User: The target is the ClpX-type ZB domain-containing protein from a Planctomycetota bacterium.

Target sequence: MAMPPYTIQCQACGAKASLKVASHWSDGETRELKTYSIVCDSCLDAALKMAKARHLHCQVLPGESIEPPGVWELGAGKSSGALVRRPDLENASQ

Starting nanobody, numbered sequentially: QVQLVESGGGSVQPGESLRLSCQASGRISSMNVWAWYRQAPGKQRELVARIYSNGDLMYGDSAWGRFTISRDNTRNTVYLQMTSLNVEDTAVYYCNGRRRSARSLDSVEDYWGRGTQVTVSS

This is the structural model for those sequences.
Amino acid sequence: MAMPPYTIQCQACGAKASLKVASHWSDGETRELKTYSIVCDSCLDAALKMAKARHLHCQVLPGESIEPPGVWELGAGKSSGALVRRPDLENASQ
Amino acid sequence: QVQLVESGGGSVQPGESLRLSCQASGRISSMNVWAWYRQAPGKQRELVARIYSNGDLMYGDSAWGRFTISRDNTRNTVYLQMTSLNVEDTAVYYCNGRRRSARSLDSVEDYWGRGTQVTVSS
Repeated sequence: MAMPPYTIQCQACGAKASLKVASHWSDGETRELKTYSIVCDSCLDAALKMAKARHLHCQVLPGESIEPPGVWELGAGKSSGALVRRPDLENASQ
Repeated sequence: QVQLVESGGGSVQPGESLRLSCQASGRISSMNVWAWYRQAPGKQRELVARIYSNGDLMYGDSAWGRFTISRDNTRNTVYLQMTSLNVEDTAVYYCNGRRRSARSLDSVEDYWGRGTQVTVSS
């Protein structure tokens, strides 16, 4: 019984995912990433457009904050705190 | 006053699944957000998952890809489906509901359950 390697599928197309689209969120006490999607390179532009729209309409309660969407590279075995942020990809509607 | 009661916790082996339930005394649709938090001994409480009234979702890093939050307004219950459990998931899990106060825009009504223990051991 061979387990597949840890493979995360693109939520838009099912290919191997490489990127996380998320916002930093806080309730004033804890900090987390609000993940909008996990996608491959080719689905990033659509994912960013959707994430920006969702961010604009996020319900933010008193004491909470949420930053604009960012992009992080996924890495094998890496937690969100260890992911490399890709600011160069965050305006990729070129 | 909304009362929250968690259930479904227990002891399981690594790789197994559990579903936690949170039964509310008031209508769950009245909250802006429902959440599950967890706290292991000696650790800070951390967010596991949130579900907003509009259906939007948020998962903490520890839950991503393995846990699913959902709600059933008919049964007045919020769920946490946990799969692929490992020993680091051992904690007390708390149900939480929040809504903006109707009397003050700067404040929230914040409701917590008593918690349910989840233990993952080989």

All structures and outcomes here come from computed predictions, not measurements.

Evaluate Y52M+S53N+D56V+R100K: better binder, worse binder, or equivalent?

Advisor: A far worse binder, by prediction. In the starting design, our template, Y52 and S53 contact target Q59, D56 forms salt bridges with target K34 and R54, and R100 meets target V60 and P62. The mutant has no reliable placement, and no single swap can be blamed.

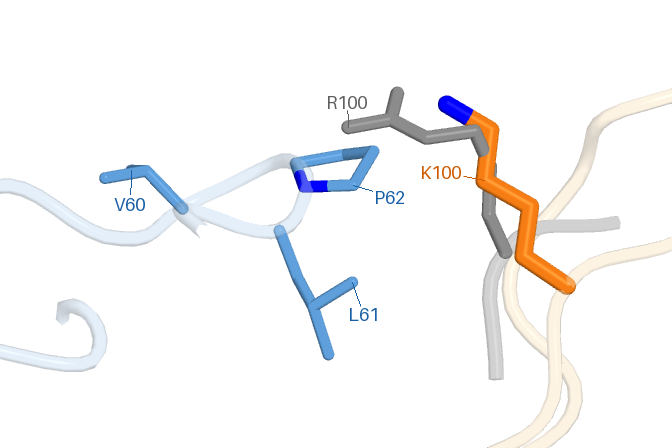
R100K is overlaid on the template's pose near target V60, L61 and P62, with the old side chain gray, the new orange and target residues blue. These views use one predicted model apiece and draw its polar contacts as dashes; the text goes by what most predictions agree on, which may be fewer bonds.

User: Following D56E alone, how does binding compare with the template?

Advisor: It is predicted to be far worse. Glutamate keeps the charge that pairs with target K34 and R54 but is a carbon longer. No dependable pose emerges, so the contacts leave the drop unexplained.

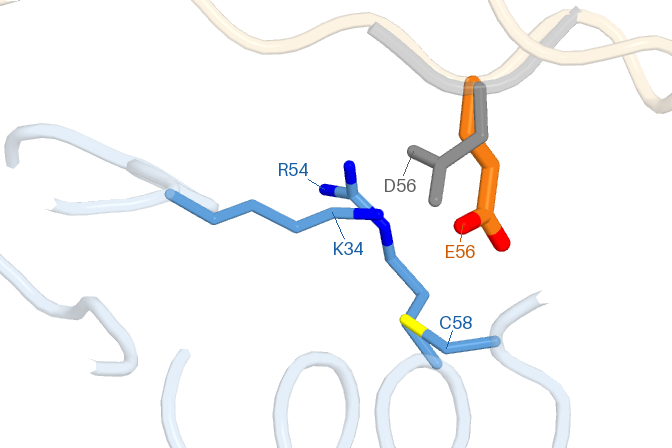
D56E is overlaid on the template's pose beside target K34, R54 and C58.

User: If we make N32S+R50V+S53H+D106Y, do we lose affinity?

Advisor: Yes, predicted affinity falls sharply. In the template, N32 rests on target L61, S53 hydrogen-bonds to target Q59, and D106 grazes target P62. Binder R50 lies against target W25 and pairs with E64, a salt bridge valine cannot make. That may contribute, but the pose is uncertain and the swaps are inseparable.

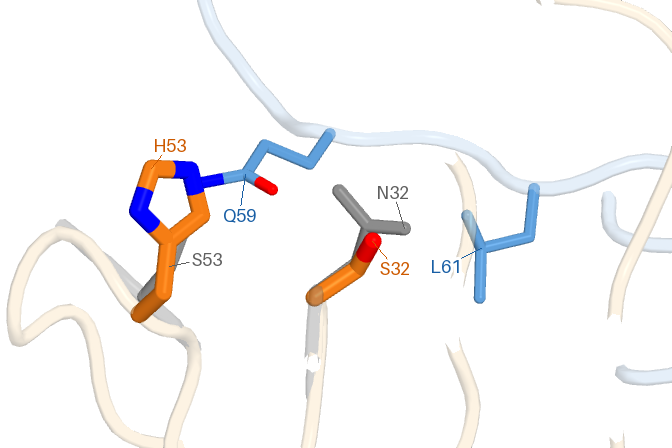
S53H and N32S are overlaid on the template's pose near target Q59 and L61.

User: Evaluate L105R: better, worse, or equivalent?

Advisor: A better binder in the prediction, so this mutant becomes the template. Leucine and arginine at this CDR3 position both only brush target P62, and the contacts do not explain the gain.

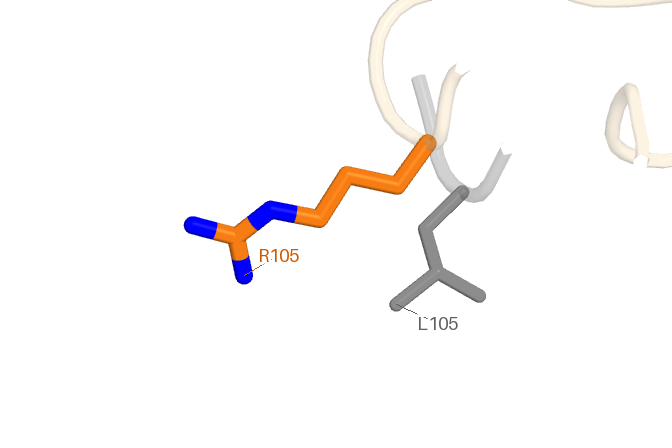
L105R is shown with no target residue near enough to draw.

User: Following R50F, how does the binder compare?

Advisor: It is expected to bind far worse. Phenylalanine could in principle pack against target W25, but it cannot replace this CDR2 arginine's salt bridge to target E64. The missing charge is a plausible contributor, though the mutant cannot be placed with confidence.

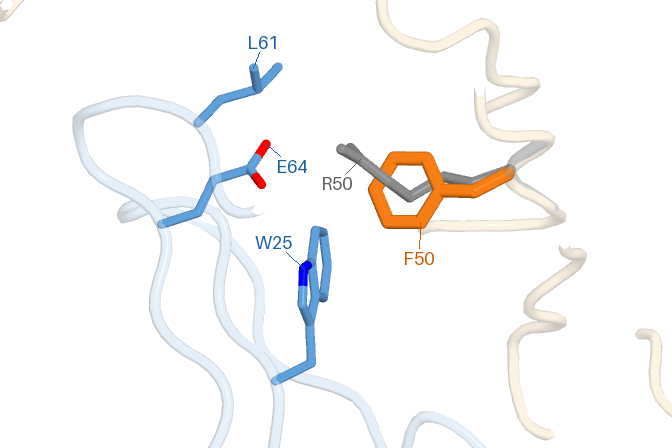
R50F is overlaid on the template's pose near target W25, L61 and E64.

User: Does R100Y cost us affinity?

Advisor: Yes, modelled affinity falls steeply. In CDR3, tyrosine packs against target L61 and P62 but lacks arginine's hydrogen bond to the target V60 backbone. Binder Y37 also loses its bond to target D27, and binder L47 leaves target W25. New contacts from binder V33 and Y52 to target L61, and from Y52 to target E64, apparently do not compensate.

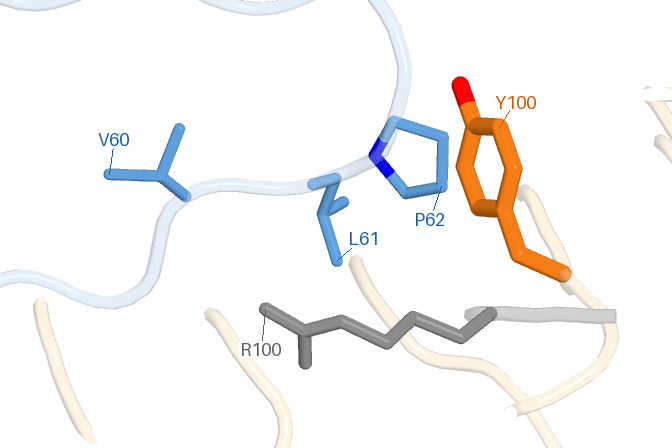
R100Y is shown beside target V60, L61 and P62.

User: Is N54D better, worse, or equivalent?

Advisor: Better, as computed, and it joins L105R in the template. The CDR2 asparagine only skims target H57 and Q59, whereas aspartate hydrogen-bonds to Q59. A carboxylate is a good acceptor for glutamine's amide, which probably explains the gain.

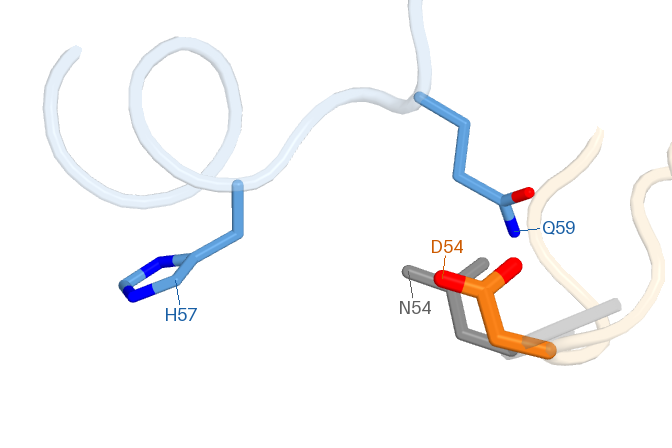
N54D is shown beside target H57 and Q59.

User: How does R50H+S53L+D56M+M58Q compare with the template?

Advisor: Its predicted binding is far worse. The swaps remove the charges that pair with target E64, K34 and R54, the hydroxyl that bonds to target Q59, and the methionine lying across target W25, E32 and K34. Together they likely strip CDR2 of its grip, though no trustworthy pose shows what replaces it.

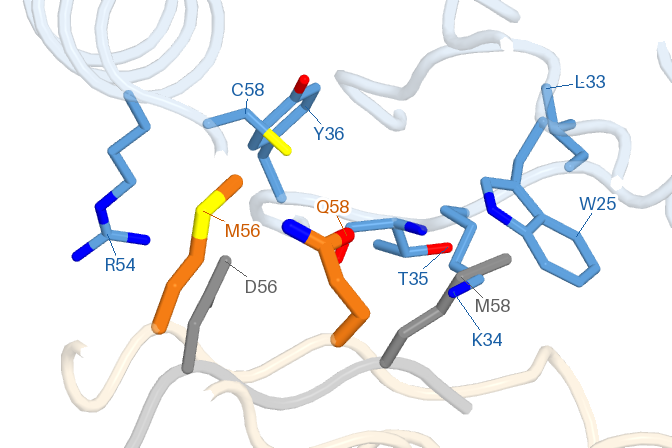
M58Q and D56M are shown among target residues including W25, K34 and R54.

User: If we make N32D, do we lose affinity?

Advisor: No, predicted affinity is kept, and the template stays. Both side chains at this CDR1 position rest on target L61, suggesting that the added charge matters little. Binder M58 loses its contact with target E32 at no evident cost.

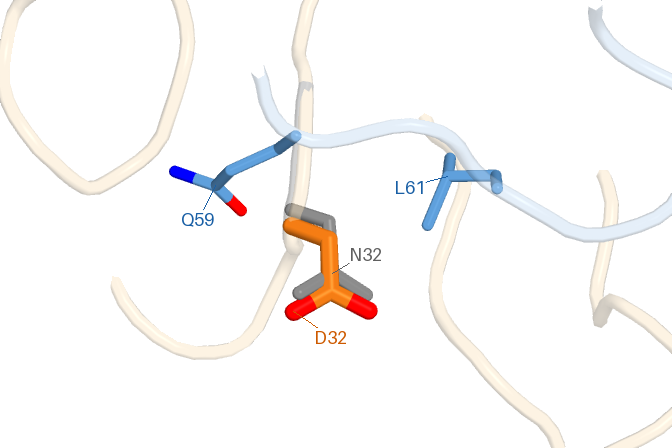
N32D is shown beside target Q59 and L61.

User: Evaluate R50L: better, worse, or equivalent?

Advisor: A worse binder, by prediction. Leucine preserves the packing against target W25 but gives up the salt bridge to target E64. Binder Y52 picks up a hydrogen bond to that glutamate and binder V33 meets target L61, which may explain why the loss is milder than with phenylalanine.

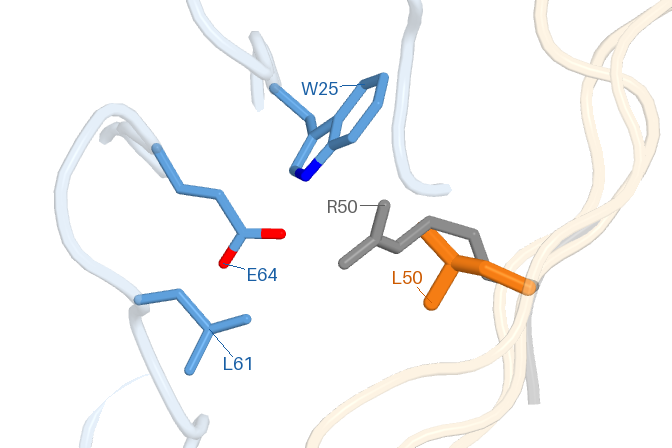
R50L is shown with target W25, L61 and E64.

User: Following S53D, how does binding compare?

Advisor: It is computed to be comparable, so the template keeps S53. Serine and aspartate both hydrogen-bond to target Q59, and either small polar group seems to serve.

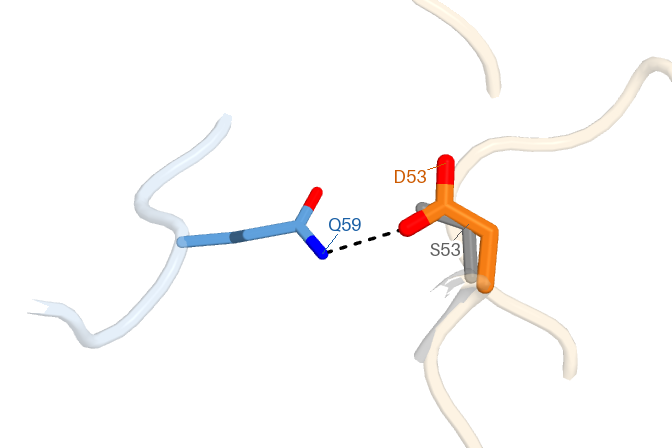
S53D is shown beside target Q59.

User: Do we lose affinity with N32D+D56E+D106G+V108N?

Advisor: No, we gain predicted affinity, and all four swaps enter the template. Binder D32 stays on target L61, and G106, like the aspartate before it, hardly reaches target P62. Binder E56 keeps the salt bridges to target K34 and R54 and adds packing against K34. Where valine only leaned on target P62, N108 also bonds to its backbone and touches target L61. Binder R98 gains a hydrogen bond to the target D27 backbone.

No swap can take the credit alone. D56E by itself is far worse in the starting design, so its effect appears to depend on the surrounding sequence.

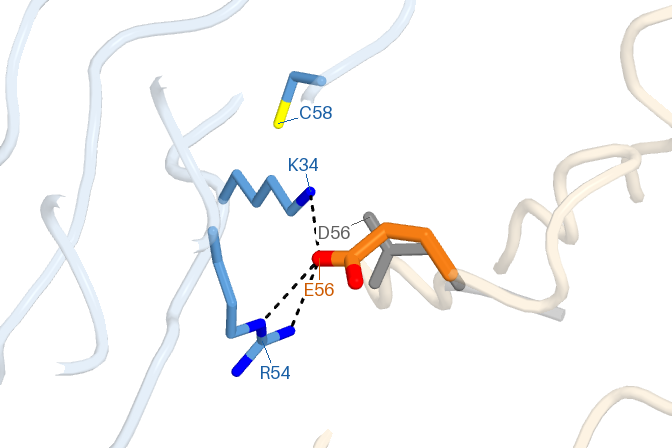
D56E is shown with target K34, R54 and C58.

User: Evaluate D32T: better, worse, or equivalent?

Advisor: Equivalent in the prediction, so D32 stays. Threonine still meets target L61 and adds target Q59. However, binder R100 loses its bond to the target V60 backbone, and binder R100 and N108 both leave target L61. These changes may offset each other.

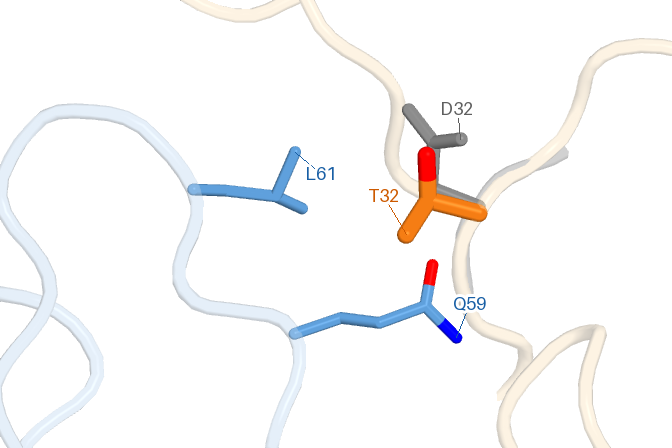
D32T is shown beside target Q59 and L61.

User: Following R99K, how does the binder compare?

Advisor: It is expected to bind comparably, leaving the template unchanged. Both side chains are positive and make only glancing contact with target L61, so little seems to be at stake.

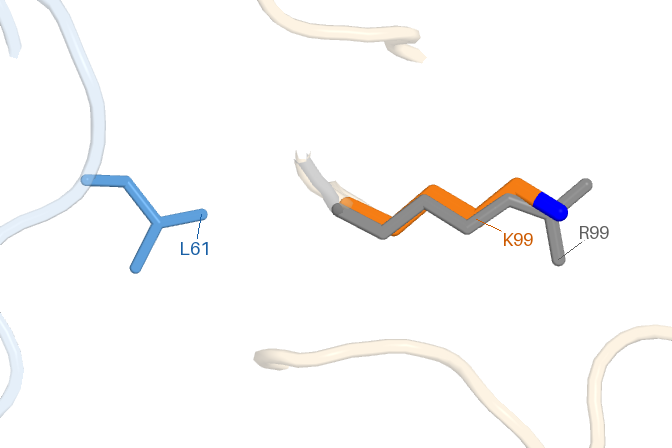
R99K is shown near target L61.

User: If we make R50E, do we lose affinity?

Advisor: Yes, computed affinity drops heavily. The arginine beside target W25 and E64 becomes an acid, probably turning attraction to E64 into repulsion. The mutant's pose is unresolved, but every replacement tried here removes the positive charge and fares worse.

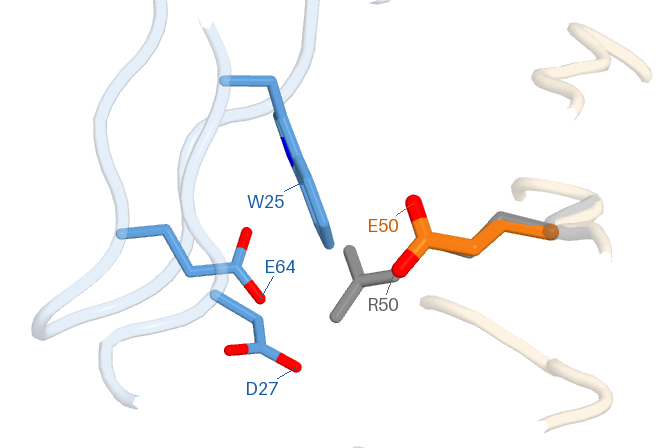
R50E is overlaid on the template's pose near target W25, D27 and E64.

User: Is R98L better, worse, or equivalent?

Advisor: Far worse, as modelled. This CDR3 arginine bonds to the target D27 backbone, lies against target L61 and forms a salt bridge with target E64. Leucine could offer only the packing, so the polar contacts probably matter, although there is no reliable pose to confirm it.

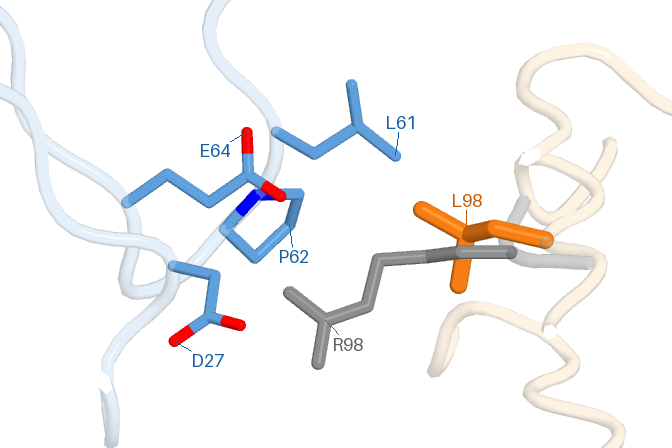
R98L is overlaid on the template's pose near target D27, L61, P62 and E64.

User: Which design is best overall?

Advisor: The template carrying N32D+N54D+D56E+L105R+D106G+V108N. It is predicted to bind far better than the start, with a confidently modelled interface.

Its sequence: QVQLVESGGGSVQPGESLRLSCQASGRISSMDVWAWYRQAPGKQRELVARIYSDGELMYGDSAWGRFTISRDNTRNTVYLQMTSLNVEDTAVYYCNGRRRSARSRGSNEDYWGRGTQVTVSS

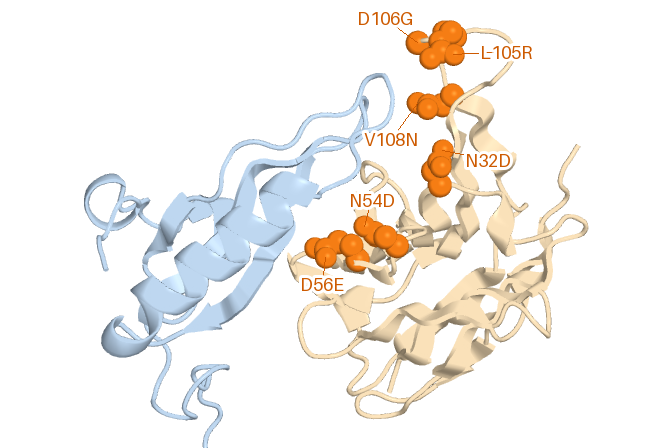
The whole complex shows the target in pale blue and the binder in pale orange, with side chains that differ from the start as orange spheres.

User: What does this target want from a binder?

Advisor: The predictions favor arginines at binder 50 and 98, both paired with target E64, and at 100, bonded to the target V60 backbone. Near target Q59 they favor small hydrogen-bonding groups: serine or aspartate at binder 53 and aspartate at 54. An acid at binder 56 complements target K34 and R54, though the length that suits seems to depend on context. Binder R105 helps for unclear reasons, while N108 is supported only as part of a combination.

The modelled interface also uses binder L47 and M58 against target W25, Y37 against target D27, and W64 against target T35 and I38, though none is tested alone. Binder 32 and 99 tolerate the modest swaps tried.

The predictions argue against reversing the charge at binder 50, or trading R50, R98 or R100 for hydrophobic or aromatic side chains, since packing does not appear to replace their polar contacts.